The target is the bacterial citrate lyase acyl carrier protein, or a domain of it: MELKVAAVAGTTDKNDIFISIEPSSQGIEISLKSKVMEQFGDNIRETIENTLKDMGISSAKIEAEDNGAVEVVIMSRVQTAVMRSAQSTKYIWK

The starting binder is a nanobody, numbered sequentially: QVQLVESGGGLVQPGRSLRLSCAASGYTGDILRMAWYRQAPGKQRELVASIFRFGATIYADSVKGRFTISRDNGKNTVYLQMNSLKPEDTAVYYCNVGFDDYWGQGTQVTVSS

Here is the predicted structure of the unmutated complex.
Amino acid sequence: MELKVAAVAGTTDKNDIFISIEPSSQGIEISLKSKVMEQFGDNIRETIENTLKDMGISSAKIEAEDNGAVEVVIMSRVQTAVMRSAQSTKYIWK
Amino acid sequence: QVQLVESGGGLVQPGRSLRLSCAASGYTGDILRMAWYRQAPGKQRELVASIFRFGATIYADSVKGRFTISRDNGKNTVYLQMNSLKPEDTAVYYCNVGFDDYWGQGTQVTVSS
């Protein structure tokens, strides 16, 4: 799957994560801020990275603002942002 | 000491334009998200627009198509171009560094015939 345009998903509301993604040629770069950064920051980063990998994305710039999202929400927002960035209506769930 | 200084507010007639600016100083590192909020008398503060470091934007439905947020990352400065102003846009506009919850003192925008 190829990213084509910048896209976003989610909100900055409590218990949500806001994801911004754009195409890149420089591998995966994640800028993360989280309300639970000290305790769960590495887990959130890993969830974002693994979701991108599962969707076949090897290069992207990601900005994420987490206000306490659970893992399934993080996965869902990343997936939505990727599909919007790739301008794809087809999603292959793994 | 993080400081946010807004400027560019004023009194204008409906249908006119204003451009707001806000410079952030004293922030260590890159600012992930900058935003404009507004608060009319007797109402809760509401998001007007946000912009992320890479350029992604969010707009409130009530301003979409009329307002444009932009930023200069080299100056840690955010801008709000407000076109086709309406009386309902009358409010104090606040600059915000979103996640870190830093706020400016606000600048008054009044749209009145």

Every structure and every verdict on binding here comes from prediction, not measurement.

We begin by changing the binder's phenylalanine 99 to serine, in CDR3, where the ring rests against the target's Lys33, Ser34, Lys35 and Glu65. The modelled interface deteriorates, and the starting design remains the parent, the design we build on. No reliable pose emerges, but serine is probably too short to cover this patch.

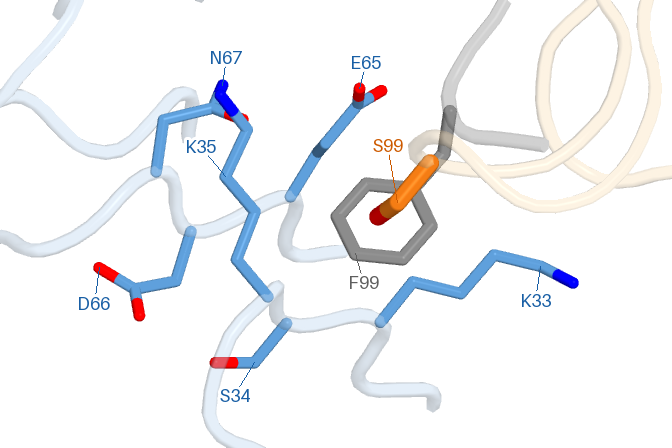
Phenylalanine 99 to serine beside target Lys33, Ser34, Lys35 and Glu65, with the old side chain gray, the new one orange and target residues blue. Each close-up shows one of several predicted models, with close polar atoms joined by dashes; the discussion ignores those that don't recur across predictions.

Next we pair phenylalanine 99 to tyrosine, at that same patch, with alanine 56 to glutamate in CDR2, where alanine grazes target Val8 and Ser20. Again the modelled interface deteriorates. The binder cannot be placed with confidence, and either the added hydroxyl or the new charge could be responsible.

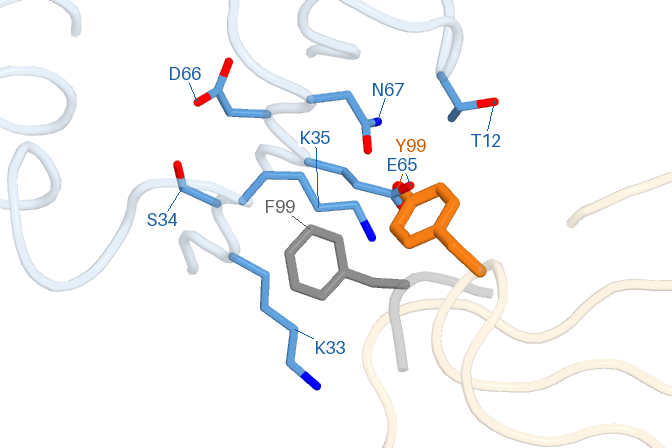
Phenylalanine 99 to tyrosine, overlaid on the parent's pose near target Lys33 and Glu65.

Now take tyrosine 27 to arginine with phenylalanine 99 to asparagine. Both old residues touch target Lys33, the CDR1 tyrosine through a hydrogen bond. The pair makes the modelled interface deteriorate, leaving no dependable pose. Arginine may be unwelcome beside a lysine, though losing the phenylalanine could matter as much.

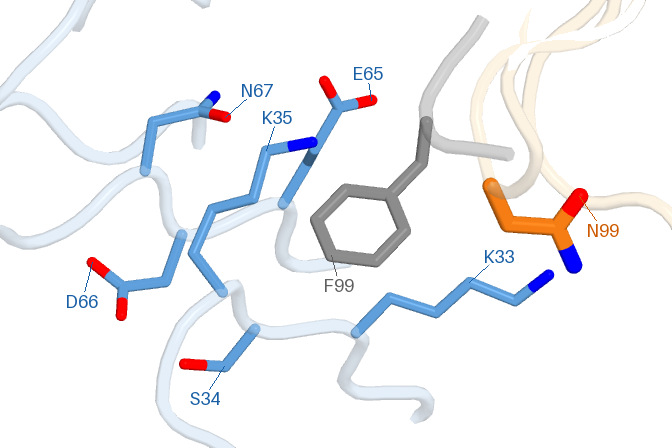
Phenylalanine 99 to asparagine, overlaid on the parent's pose near target Lys33 and Ser34.

The binder's Arg33, in CDR1, forms a salt bridge with target Glu65. When we change arginine 33 to lysine, the modelled interface deteriorates and the pose becomes uncertain. The charge is preserved, which suggests that arginine's reach or its forked, hydrogen-bonding tip matters.

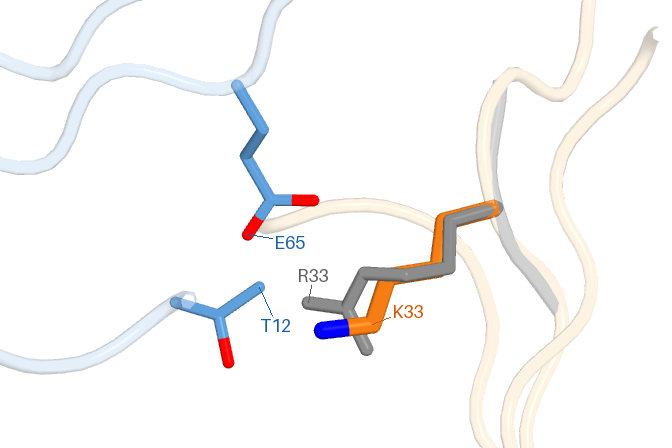
Arginine 33 to lysine, overlaid on the parent's pose near target Thr12 and Glu65.

This variant combines phenylalanine 52 to tyrosine with phenylalanine 99 to methionine. The first ring, in CDR2, lies against target Phe18, and the second covers the patch around target Lys33. The modelled interface deteriorates. With two changes and no trustworthy pose, we cannot assign the cause.

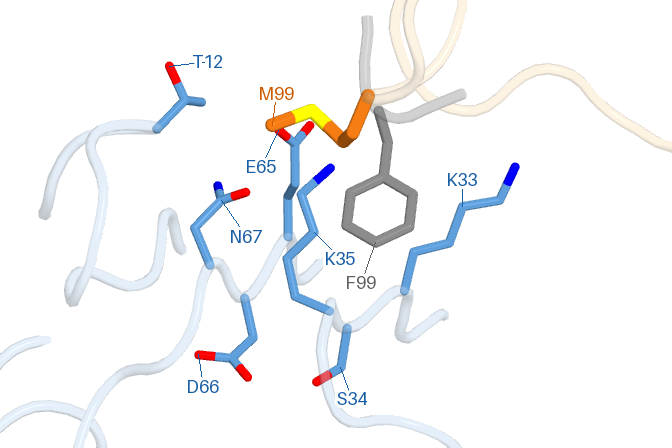
Phenylalanine 99 to methionine, overlaid on the parent's pose near target Lys33 and Glu65.

Consider arginine 53 to histidine in CDR2, with glycine 98 to alanine in CDR3. The glycine has no stable contact, while the arginine hydrogen-bonds to target Ser31 and holds target Glu63 by a salt bridge and a backbone hydrogen bond. The modelled interface improves, and this becomes the parent. His53 keeps only the backbone bond, and Ala98 brushes target Glu65. The binder's Leu32, Arg33 and Phe52 gain contacts with target Glu65, Phe18 and Val8, respectively. Broader packing may outweigh the lost polar bonds, though neither change can be credited alone.

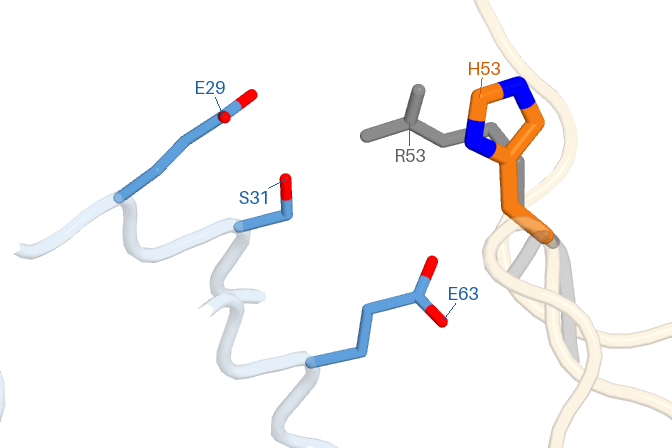
Arginine 53 to histidine beside target Glu29, Ser31 and Glu63.

In CDR1 we change leucine 32 to arginine, where leucine sits against target Lys33, Glu63 and Glu65. The modelled interface deteriorates sharply, with no credible pose. Despite the nearby glutamates, this spot seems to prefer a nonpolar side chain, perhaps lying along their carbon stems.

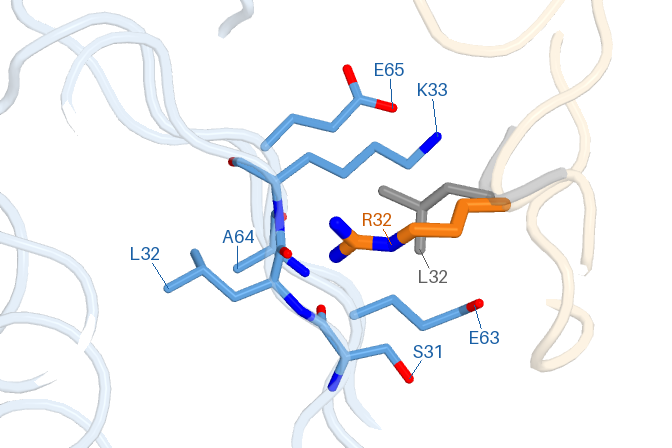
Leucine 32 to arginine, overlaid on the parent's pose near target Lys33, Glu63 and Glu65.

Next come aspartate 30 to proline in CDR1 and phenylalanine 54 to methionine in CDR2. The aspartate skims target Lys33; the phenylalanine contacts target Lys61, Ile62 and Glu63, with a backbone hydrogen bond to Glu63. Here the modelled interface improves greatly, and both changes carry forward. Met54 keeps that bond and spans target Ser20, Glu22, Lys61 and Glu63, while Pro30 makes no lasting contact. The binder's Arg33 and Phe52 trade some contacts for target Thr12, and His53 gains a hydrogen bond to target Glu63. Flexible methionine may fit across the strands, proline may stiffen its loop, or both.

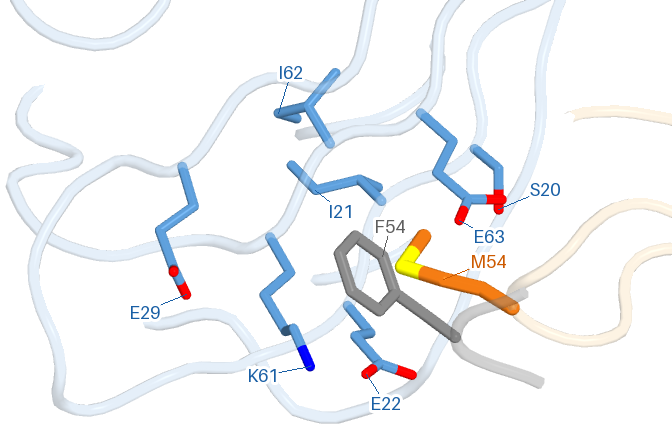
Phenylalanine 54 to methionine beside target Ser20, Glu22, Lys61 and Glu63.

The binder's Phe52 now touches target Thr12, Phe18 and Glu65. Changing phenylalanine 52 to asparagine makes the modelled interface deteriorate severely, and the pose is unresolved. A small polar amide presumably cannot replace the packing between two aromatic rings.

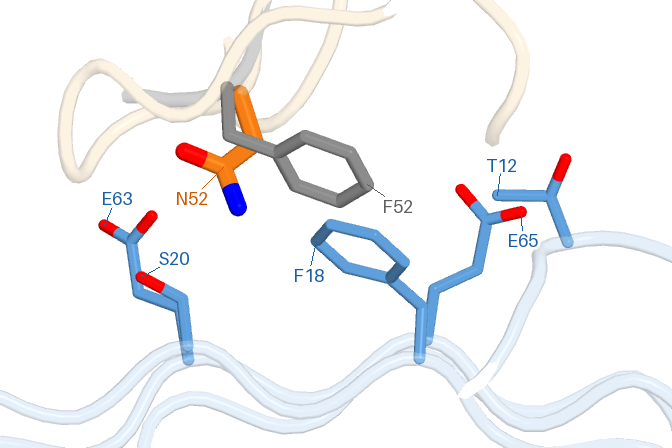
Phenylalanine 52 to asparagine, overlaid on the parent's pose near target Thr12, Phe18 and Glu65.

What about glycine 29 to serine, at a CDR1 position with no persistent target contact? The modelled interface improves, so serine joins the parent. It makes no persistent contact either, and the contacts do not explain the gain.

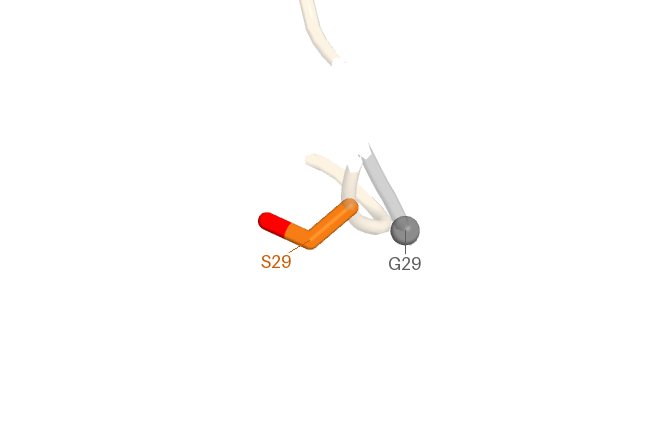
Glycine 29 to serine, with no target residue close enough to draw.

We then combine phenylalanine 52 to tryptophan with isoleucine 58 to leucine, at two CDR2 positions that lean on target Phe18. The modelled interface deteriorates. Both new residues still meet Phe18, and tryptophan hydrogen-bonds to target Glu65, but the binder's Leu32 loses Glu65 and its Phe99 loses target Asn67. The altered shapes may disturb packing elsewhere.

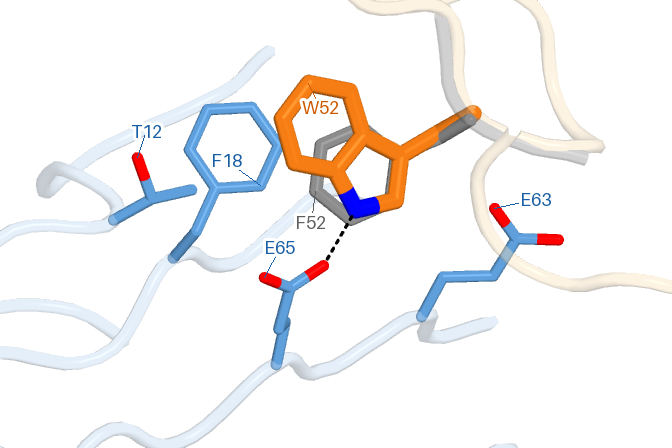
Phenylalanine 52 to tryptophan beside target Thr12, Phe18 and Glu65.

Back in CDR3, we change phenylalanine 99 to glutamine, where the ring currently covers target Lys33, Ser34, Glu65 and Asn67. The modelled interface holds about level, and the parent keeps phenylalanine. Glutamine covers similar ground and hydrogen-bonds to the target's Asn67 and the backbone of its Ser34 and Asp66. Those bonds plausibly compensate for the ring.

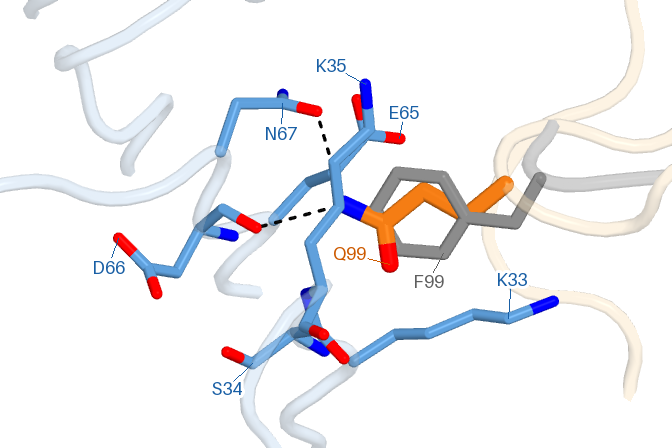
Phenylalanine 99 to glutamine beside target Ser34, Asp66 and Asn67.

Another pairing is phenylalanine 52 to tyrosine with phenylalanine 99 to leucine, replacing the rings against target Phe18 and Lys33, respectively. The modelled interface deteriorates markedly, without a reliable pose. Both variants with Tyr52 fare poorly, but both also alter position 99, so the hydroxyl is only a suspect.

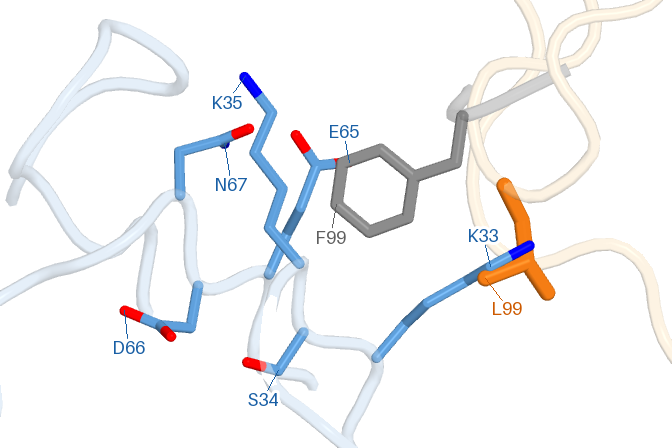
Phenylalanine 99 to leucine, overlaid on the parent's pose near target Lys33 and Asn67.

Now we try arginine 33 to serine, where arginine touches target Thr12 and forms its salt bridge with Glu65. The modelled interface deteriorates. Serine still hydrogen-bonds to that glutamate, but a short neutral side chain apparently cannot make up for the charge pairing and packing.

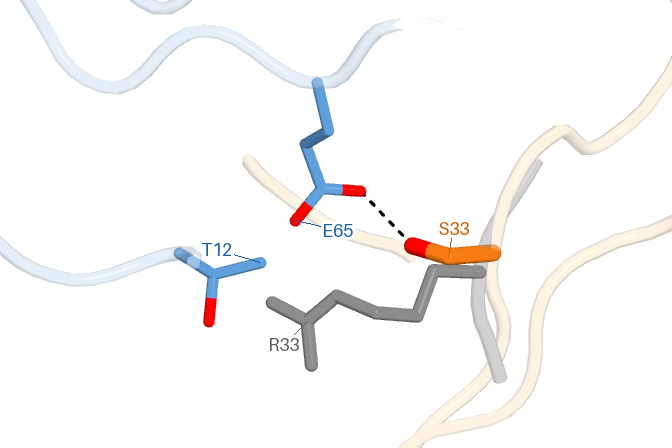
Arginine 33 to serine beside target Thr12 and Glu65.

With phenylalanine 99 to histidine, we replace the ring lying over target Lys33, Ser34, Glu65 and Asn67. The result is a deterioration of the modelled interface. Histidine covers much the same patch and hydrogen-bonds to Asn67, but lacks glutamine's bonds to the target backbone, which may explain the difference.

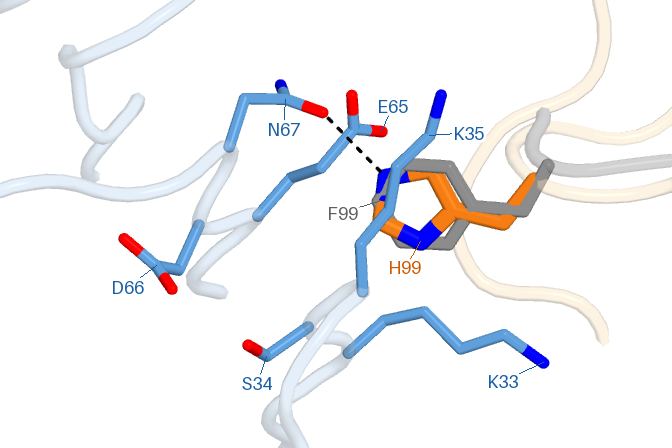
Phenylalanine 99 to histidine beside target Lys33, Ser34 and Asn67.

Two neighbors change together here: alanine 98 to threonine and phenylalanine 99 to aspartate. The alanine only just reaches target Glu65, at the patch the ring covers. The modelled interface deteriorates. Thr98 settles against Glu65, and Asp99 forms a salt bridge with target Lys33 but loses the ring's other contacts. Coverage may matter more than an added charge pair.

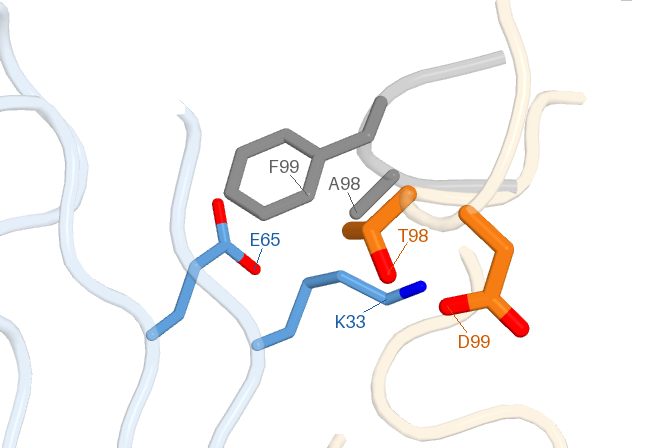
Alanine 98 to threonine and phenylalanine 99 to aspartate near target Lys33 and Glu65, with the parent overlaid on the new pose.

Take arginine 33 to histidine with alanine 98 to glycine. The arginine engages target Thr12 and Glu65, and the alanine lightly touches that glutamate. The modelled interface deteriorates steeply, and no convincing pose remains. Shorter, mostly neutral histidine probably cannot keep the salt bridge, though the glycine may contribute too.

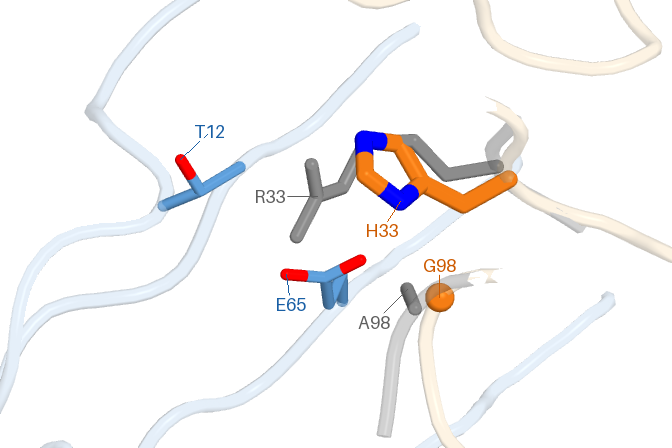
Arginine 33 to histidine and alanine 98 to glycine, overlaid on the parent's pose near target Thr12 and Glu65.

We turn to leucine 32 to methionine, where the binder's leucine contacts target Glu63 and Glu65. The modelled interface improves, giving a new parent. Methionine spans the target's Ser31 through Lys33 and Glu63 through Glu65, although the binder's His53 loses its hydrogen bonds to Glu63. A longer, unbranched, uncharged side chain seems well suited to bridging these strands.

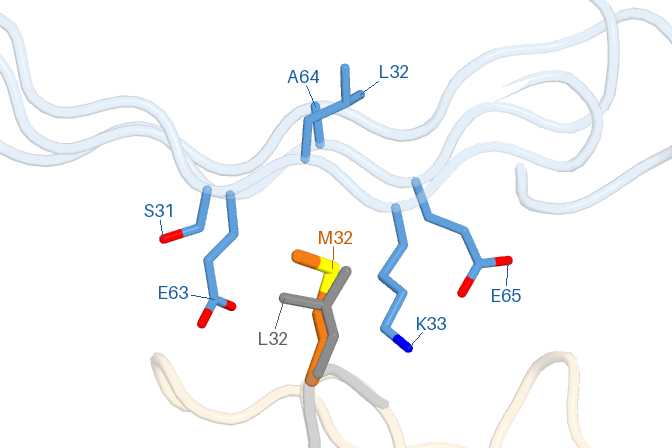
Leucine 32 to methionine beside target Ser31, Lys33, Glu63 and Glu65.

In CDR2 we pair methionine 54 to isoleucine with glycine 55 to alanine. The methionine covers target Ser20 through Glu22, Lys61 and Glu63, while the glycine has no regular contact. The modelled interface deteriorates greatly. Ile54 keeps the same partners and Ala55 adds none, but contacts shift elsewhere: the binder's Met32 loses target Leu32 and Ala64, and its Arg33 trades target Thr12 for Phe18. Either branching or the loss of glycine might reshape the loop.

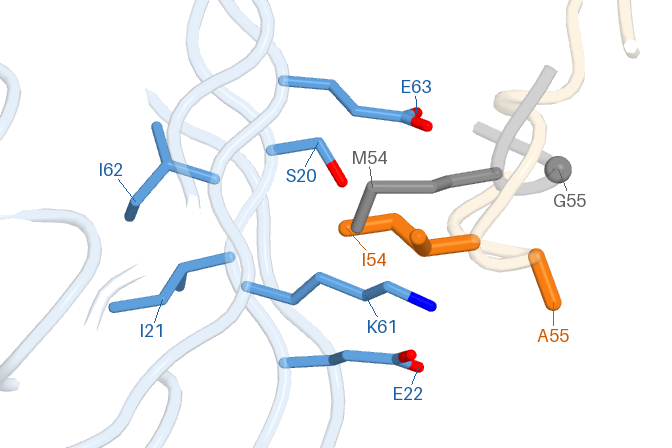
Methionine 54 to isoleucine and glycine 55 to alanine beside target Ser20, Glu22, Lys61 and Glu63.

The best design overall carries Ser29, Pro30, Met32, His53, Met54 and Ala98, and its confidently modelled interface is far better than the starting one: QVQLVESGGGLVQPGRSLRLSCAASGYTSPIMRMAWYRQAPGKQRELVASIFHMGATIYADSVKGRFTISRDNGKNTVYLQMNSLKPEDTAVYYCNVAFDDYWGQGTQVTVSS

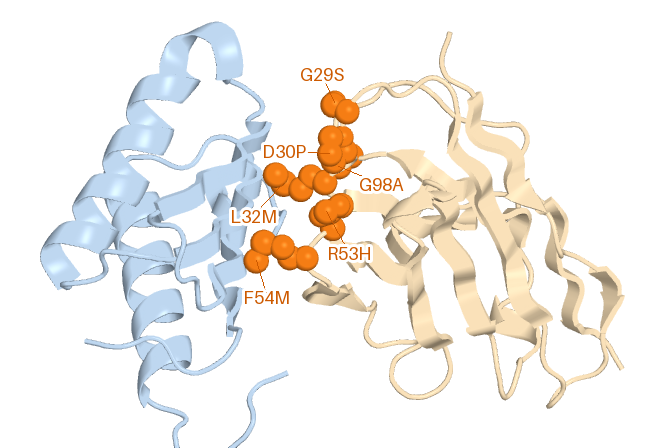
The whole final complex, with the target pale blue, the binder pale orange and side chains that differ from the start as orange spheres.

So what does this target want? The predictions favor broad packing across its exposed strands, even where those strands carry charges. On the binder, that means methionine at 32, bridging the strands that bear target Lys33 and Glu63, and methionine at 54, reaching toward target Ser20, although the latter arrives only together with Pro30. They favor arginine at 33 for the salt bridge to target Glu65, and phenylalanine at 52 against target Phe18, supported by the binder's Ala56 and Ile58. Position 99 does best with phenylalanine, or with a glutamine that bonds to the target backbone. Away from the contacts, serine at 29 also helps.

The predictions argue against arginine at 32, lysine or serine at 33, asparagine at 52, serine or histidine at 99, and Ile54 combined with Ala55. In these models, a new hydrogen bond or salt bridge is no guarantee of improvement, especially when packing is lost along the way.